# Mutating a nanobody against a Nocardia farcinica recombinase-domain protein

The target is the resolvase/invertase-type recombinase catalytic domain-containing protein of Nocardia farcinica.

Target sequence: MTTAIGYIRQEHAGRDTDQLRALIEACAQRRGLDLAEIYIAELKEFMPLLVLLERMHTVHAQVVIAPTAEHIWSHRRAITEQAEMVIARPEQAWPHRHRWPLPDAVRTW

Starting nanobody, numbered sequentially along the chain: QVQLVESGGGLVQAGGSLRLSCAASRRISSFKIMAWFRQAPGKEREFVAKIRIGDGSTTYGDSVKGRFTISRDKGKNTVYLQMDSLKPEDTAVYYCAATSENIEGYEAVIYDYWGQGTQVTVSS

The two are predicted to dock like this:
């Protein structure tokens, strides 16, 4: 069974942390994932991405699940270098080593 | 760097109309989604409308549905917000936003590019 870790940034959780946990848990269940833990990055956490990456390594997580985009989107490039990234609501996923579009200055259509 | 430039803001009486425009300052055809947000004083930034560039599909916030229309110019990377039946509660700074990412959602965080905003003031 593939191992997942949940990721919540407290700065985006408001008063609804239990609901956000439930979104992650339901998403892991729908996808048949073993949810090893949910990391909640507290407001005082200086480097939440680094902590997440370390916990991913410790539990051998192959998938990171965030409840909504605001918790994880700014970190998407670093996370997909290491794991599949999933957003629970609306449910969306990007594979391990997803190729993100290049930064704006060199893009042409 | 990509820049988004809003225009068309101003003062209008309740019941009136305005049309906002947003254009990339340089020619960029790679955007996937363009959107309008607004922020009234003392309030959080609110999603107004978005358009998916590839297929033209549109989505609206509940507070503006039926009154506002987002559209695009086929020949340009220009997006419009037609605002009809304006109310005093529509008074806000309106921001144009864009992302090159194919993602669903209404959160401001998914947008990489932002304009400086244009003031819309609706008087009673």
């Amino acid at each position: 069974m593939t191992t997942a870790i949940g990721y919540i940034r407290q700065e985006h959780a408001g008063r609804d942390t239990d609901q956000l946990r439930a979104l992650i848990e339901a998403c892991a269940q729908r996808r048949g994932l073993d949810l090893a833990e949910i990391y909640i990055a507290e407001l005082k956490e200086f480097m939440p991405l680094l902590v997440l990456l370390e916990r991913m390594h410790t539990v051998h997580a192959q998938v990171v699940i965030a409840p909504t985009a605001e918790h994880i989107w700014s970190h998407r490039r670093a996370i997909t270098e290491q794991a599949e990234m999933v957003i629970a609501r609306p449910e969306q996923a990007w594979p391990h080593r997803h190729r993100w579009p290049l930064p704006d200055a060199v893009r042409t259509w | 760097q990509v820049q988004l430039v809003e225009s068309g803001g101003g003062l209008v009486q309740a019941g009136g109309s305005l049309r906002l425009s947003c254009a990339a300052s340089r020619r960029i055809s790679s955007f996937k989604i363009m959107a309008w947000f607004r922020q009234a004083p003392g309030k959080e930034r609110e999603f107004v409308a978005k358009i998916r560039i590839g297929d033209g599909s549109t989505t609206y916030g509940d507070s503006v549905k039926g009154r506002f229309t987002i559209s695009r110019d086929k020949g340009k990377n220009t997006v419009y917000l037609q605002m009809d039946s304006l109310k005093p509660e529509d008074t806000a700074v309106y921001y144009c936003a864009a992302t090159s990412e194919n993602i669903e959602g209404y959160e401001a965080v998914i947008y990489d590019y932002w304009g400086q905003g244009t003031q819309v003031t609706v008087s009673s």

All structures and binding outcomes here are computed predictions, not measurements.

## Trial 1

For the S100L/V109F/I110A variant, the predicted strength of binding shrinks sharply. In the starting nanobody's CDR3 loop, Val109 rests against target Ala69, Glu70 and Trp73, Ile110 also meets Trp73, and Ser100 grazes target Pro101. The variant cannot be placed reliably, so no single mutation can be blamed. The start remains the parent sequence.

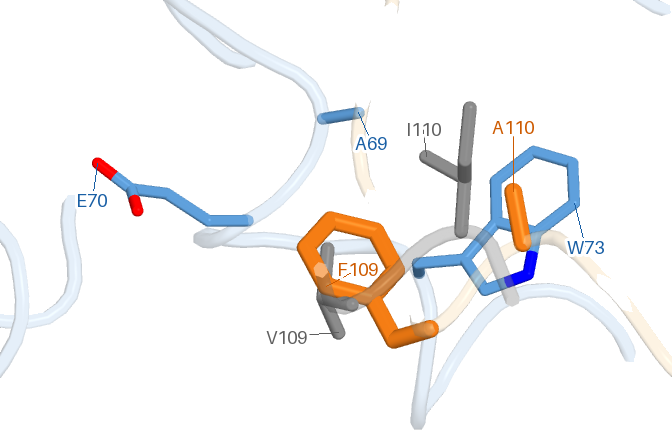
V109F/I110A beside target Ala69, Glu70 and Trp73, with old side chains gray, new ones orange and target residues blue. Here and below, any dashes link polar atoms that lie close in one sampled model; a bond that most other predictions lack is treated as absent in the text.

## Trial 2

The G105F/V109F/I110A variant is predicted to bind the target about equally, and is not kept. CDR3 Gly105 has no lasting contact, whereas Phe105 reaches target Ala69, Trp73 and Pro90. Binder positions 109 and 110 keep their partners. The pose shifts, and binder Glu101 trades packing against target Trp73 for hydrogen bonds to Trp94 and His98. Gains and losses may cancel.

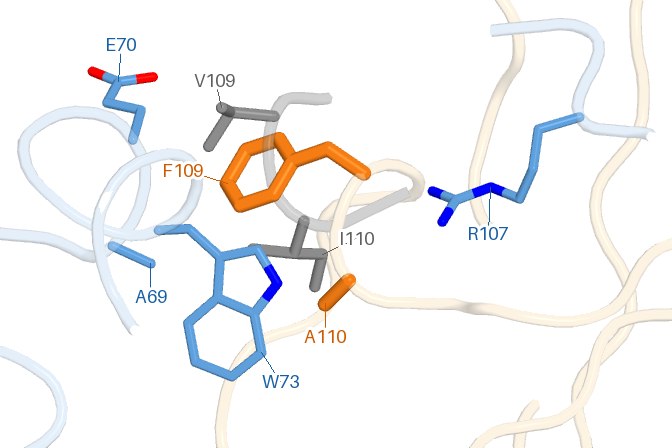
V109F/I110A with target Ala69, Glu70, Trp73 and Arg107.

## Trial 3

According to the structural model, F31Y/E107F/Y113H decreases binding to the target. In the parent sequence, CDR1 Phe31 makes no stable contact, CDR3 Glu107 skims target Thr68 to Glu70, and CDR3 Tyr113 lies against target Asp104, hydrogen-bonding to its backbone. A shorter histidine might miss that bond, but there is no dependable pose to check. The mutations are dropped.

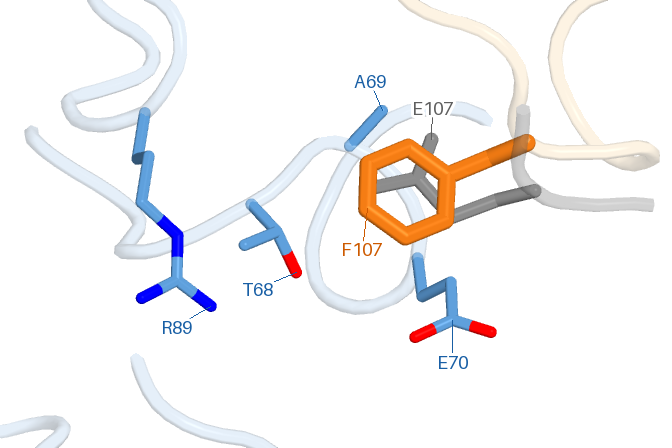
E107F with target Thr68, Ala69, Glu70 and Arg89.

## Trial 4

The modeled complex suggests that S30V/V109F/I110V, versus the parent sequence, loosens binding. CDR1 Ser30 only brushes target Arg107, while the other two mutations enlarge one side chain and shorten its neighbor against target Trp73. That may spoil the fit, though the variant's placement is uncertain. The parent sequence stays.

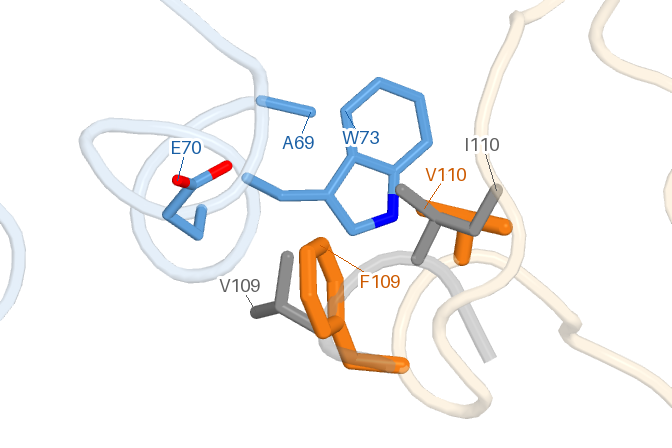
V109F/I110V near target Ala69, Glu70 and Trp73.

## Trial 5

For the V109F/I110A variant, computed binding strength falls steeply, and the pair is discarded. Replacing both branched side chains on the target's Trp73 helix leaves no convincing pose. Trial 2 differs only by G105F, so Phe105 compensates in that background, plausibly by supplying its own packing on the same helix.

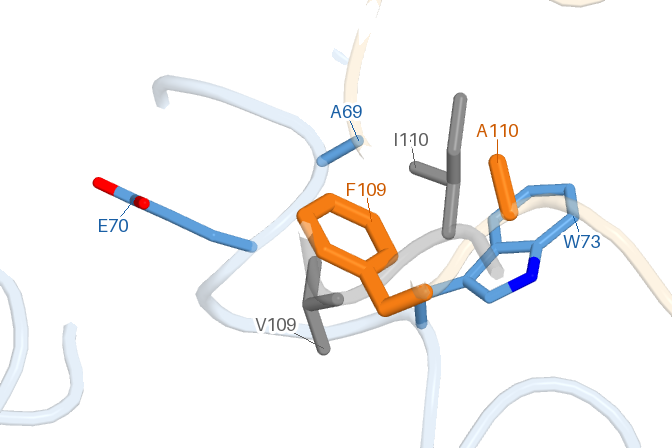
V109F/I110A against target Ala69, Glu70 and Trp73.

## Trial 6

The K32Y/S100L/I110R variant is expected to bind far worse, and is set aside. CDR1 Lys32 has no regular partner, and binder Ser100 hardly reaches target Pro101. I110R puts a charge where isoleucine covers target Trp73, a possible cause that stays unconfirmed without a settled pose.

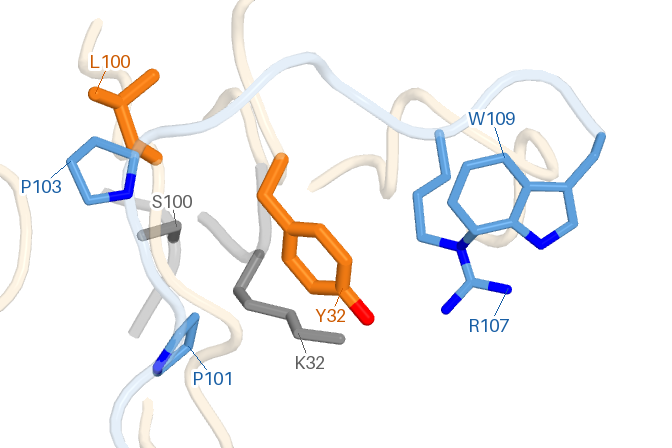
S100L/K32Y with target Pro101, Pro103, Arg107 and Trp109.

## Trial 7

According to the structural model, S30T/N102W/I110M increases binding. Where Ile110 meets only target Trp73, the longer, flexible Met110 also reaches Ala69 and Trp94. CDR3 Trp102 forms a backbone hydrogen bond to target Gln92, and binder Thr30 has no lasting contact. Binder Glu101 gains hydrogen bonds to target Trp94 and His98, although it and two other CDR3 residues lose some packing. Methionine seems suited to this nonpolar patch, but its effect is not isolated. This variant becomes the parent sequence.

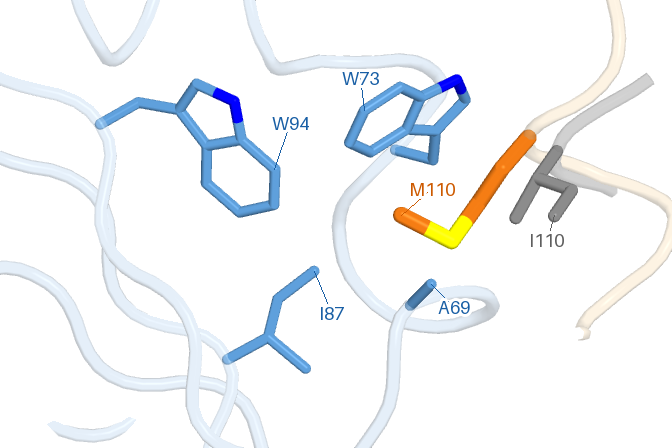
I110M among target Ala69, Trp73, Ile87 and Trp94.

## Trial 8

The modeled complex suggests that S100L/Y106N tightens binding relative to the parent sequence. Binder Ser100 already sits against target Pro101, and leucine offers that ring more nonpolar surface. CDR3 position 106 has no steady partner before or after. The contacts are unchanged, so they do not establish the source of the gain. Both mutations carry forward.

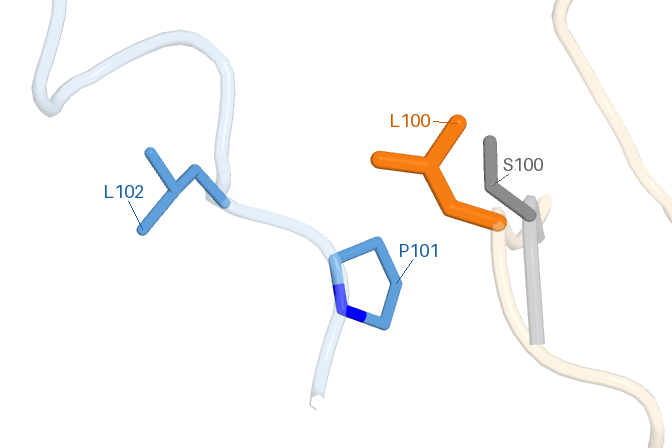
S100L beside target Pro101 and Leu102.

## Trial 9

For the W102N/I103V/E104Y variant, the predicted strength of binding grows. CDR3 positions 102 and 104 keep their hydrogen bonds to target Gln92, as backbone bonds can when side chains change. Val103 settles against target Trp73, which Ile103 only grazes. Binder Glu101 regains that ring too, while Met110 leaves target Trp94. A closer fit around Trp73 may explain the gain. This variant becomes the parent sequence.

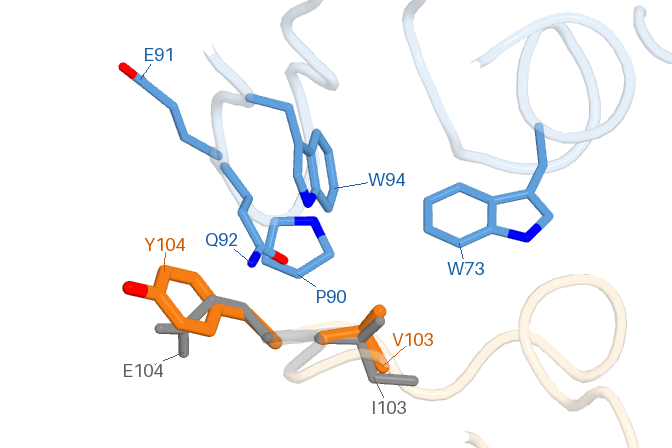
E104Y/I103V with target Trp73, Pro90, Gln92 and Trp94.

## Trial 10

The Y104E/G105F/M110A variant binds about equally, by prediction, and is not adopted. Binder Glu104 still holds target Gln92. Phe105 covers target Ala69, Trp73, Ile87 and Pro90, but the small Ala110 loses Ala69, and binder Glu101 loses its hydrogen bonds. The added ring may offset those losses.

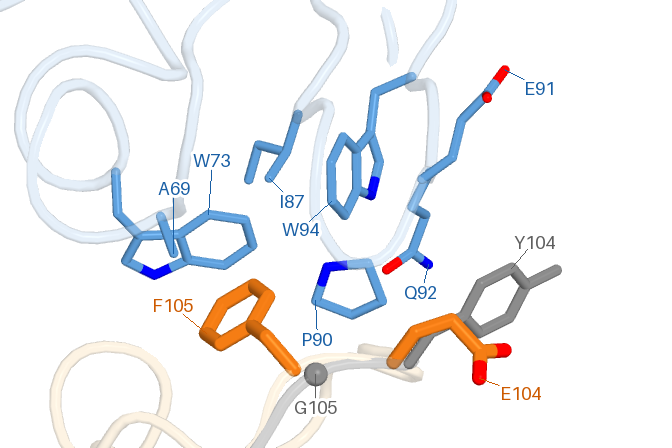
G105F/Y104E with target Ala69, Trp73, Ile87, Pro90 and Gln92.

## Trial 11

According to the structural model, G105F/V109F/M110A leaves binding essentially unaffected. Phe105 occupies the same nonpolar patch and Phe109 adds target Glu70. Meanwhile Ala110 scarcely reaches target Trp73, and binder Glu107 lets go of target Thr68 and Ala69. Contact appears to be merely redistributed, and the parent sequence stands.

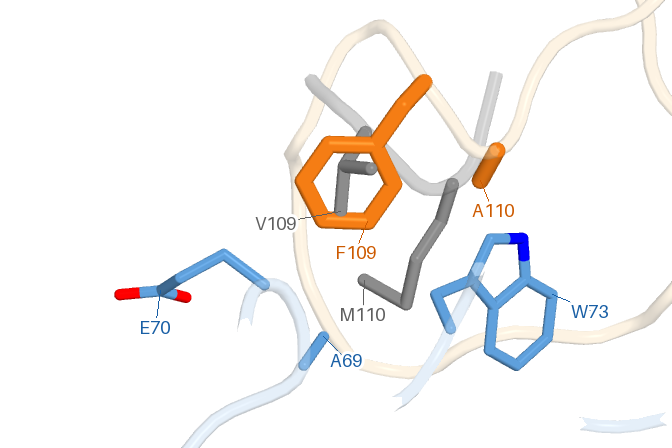
V109F/M110A near target Ala69, Glu70 and Trp73.

## Trial 12

Modeling suggests that G105F/V109I/D112E, versus the parent sequence, greatly loosens binding. Binder Gly105 lightly touches target Pro90 and Gln92, Val109 lies on target Ala69 and Trp73, and CDR3 Asp112 brushes target Arg76. All three grow, and no reliable pose emerges. Phe105 might compete with Met110 for the same surface. Nothing is kept.

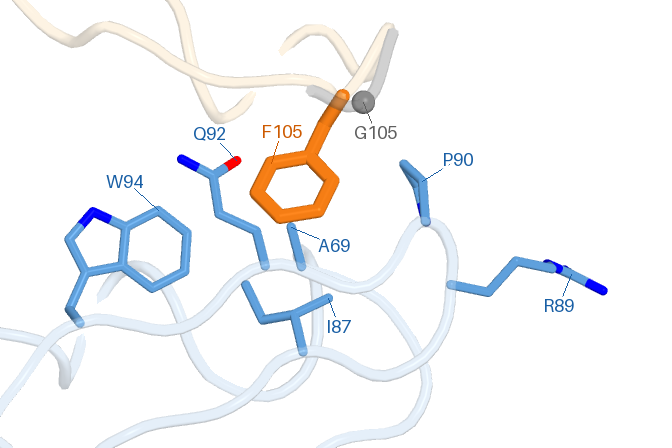
G105F with target Ala69, Ile87, Pro90, Gln92 and Trp94.

## Trial 13

For the R26F/E107Y/M110K variant, predicted binding strength shrinks drastically, so the parent sequence is retained. CDR1 Arg26 has no stable contact. Binder Glu107 hydrogen-bonds to the backbone of target Ala69 and Glu70, despite the latter's like charge, a role tyrosine may not fill. Lys110 would bring charge to methionine's nonpolar site. Both explanations are tentative, as the pose is unresolved.

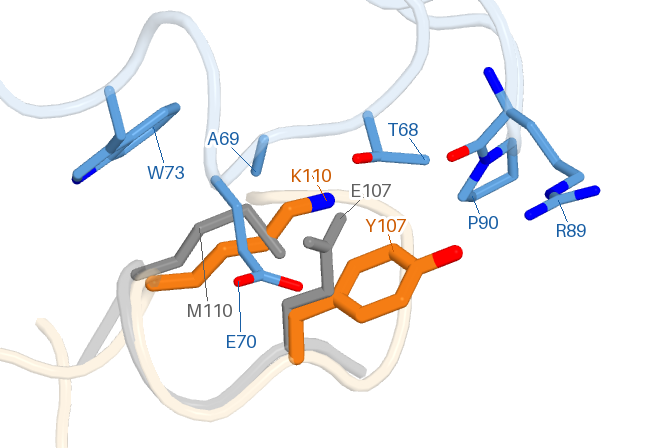
E107Y/M110K laid onto the parent sequence's pose, with target Thr68, Ala69, Glu70 and Trp73.

## Trial 14

The E101V/M110E/Y113R variant is predicted to bind much worse, and is dropped. Valine cannot reproduce Glu101's side-chain hydrogen bonding, here to target Trp94 and His98, and Glu110 would set a carboxylate against target Ala69 and Trp73. Binder Tyr113 by now only skims target Asp104. The variant has no trustworthy placement, and these effects cannot be separated.

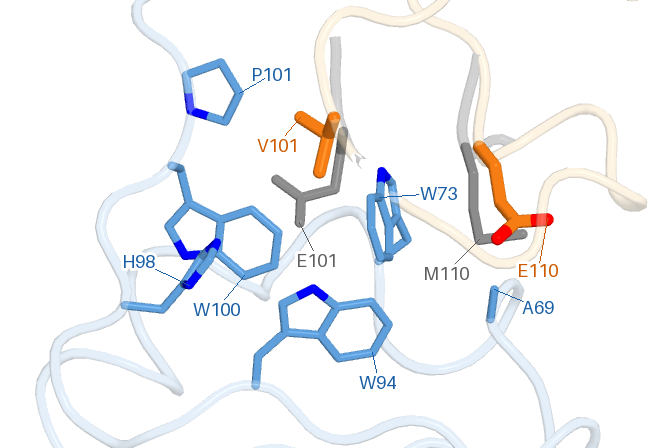
E101V/M110E laid onto the parent sequence's pose, with target Ala69, Trp73, Trp94, His98 and Trp100.

## Trial 15

According to the structural model, R26W/G105F/M110L strongly decreases binding. Trp26 picks up target Val106, Phe105 spreads across the patch around target Trp73 and Trp94, and binder Asp112 forms a salt bridge with target Arg76. Leu110 loses target Ala69 and binder Glu101 loses its hydrogen bonds, but trial 10 tolerates similar losses, so the contacts do not explain the drop. Crowding between Phe105 and Leu110 is one possibility. The parent sequence stays.

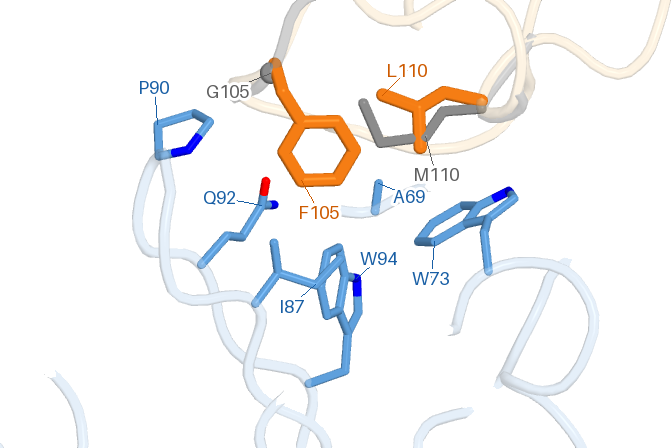
G105F/M110L among target Ala69, Trp73, Ile87, Pro90 and Trp94.

## Trial 16

The modeled complex suggests that R26V/T30W/V109Y loosens binding severely. Neither CDR1 position engages the target steadily, before or after. Tyr109 adds packing and a hydrogen bond at target Glu70, but binder Glu101 loses target Trp73, and Glu107 loses target Thr68 and its bond to Ala69. The larger ring may displace its neighbors. The variant is discarded.

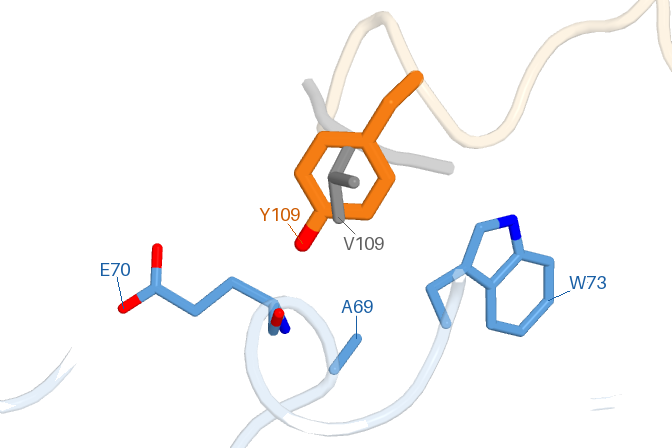
V109Y beside target Ala69, Glu70 and Trp73.

## Trial 17

For the V103I/V109F variant, the computed strength of binding shrinks, and neither mutation is kept. Ile103 stays on target Trp73 and Phe109 adds target Glu70, yet binder Glu101 and Glu107 suffer the same losses as in trial 16. That recurrence points to the aromatic ring at 109, without isolating it.

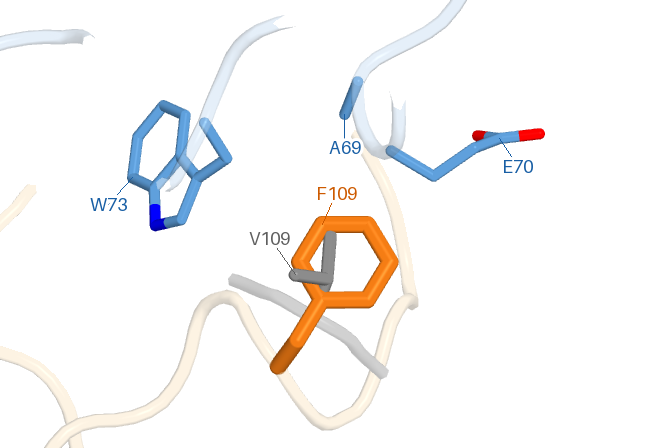
V109F beside target Ala69, Glu70 and Trp73.

## The best design and what the target favors

The best design comes from trial 9 and is predicted to bind far better than the start, with a confidently modeled interface. It carries S30T/S100L/I103V/E104Y/Y106N/I110M.

Final sequence: QVQLVESGGGLVQAGGSLRLSCAASRRISTFKIMAWFRQAPGKEREFVAKIRIGDGSTTYGDSVKGRFTISRDKGKNTVYLQMDSLKPEDTAVYYCAATLENVYGNEAVMYDYWGQGTQVTVSS

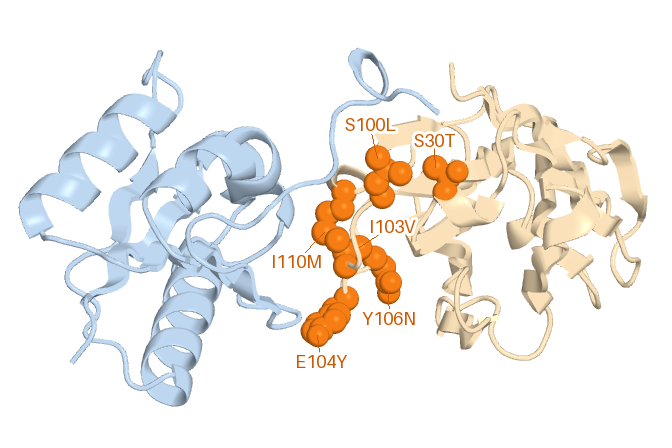
The whole final complex, with the target pale blue, the binder pale orange and side chains that differ from the start as orange spheres.

The predictions favor an interface carried by CDR3. Moderately sized nonpolar side chains, Val103, Val109 and Met110, gather around target Trp73, and Leu100 rests on target Pro101. Glutamates supply polar anchors: Glu101 bonds to target Trp94 and His98, and Glu107 to the backbone of target Ala69 and Glu70. Binder positions 102 and 104 hold target Gln92 through backbone hydrogen bonds, which persist with quite different side chains.

The predictions disfavor variants with a charge at binder position 110 or a replacement for either glutamate anchor, although these changes are only tested in combination. Aromatic residues at 109 break even only alongside Phe105, and Phe105 does so only with alanine at 110. Extra bulk around target Trp73 can add contacts without improving predicted binding.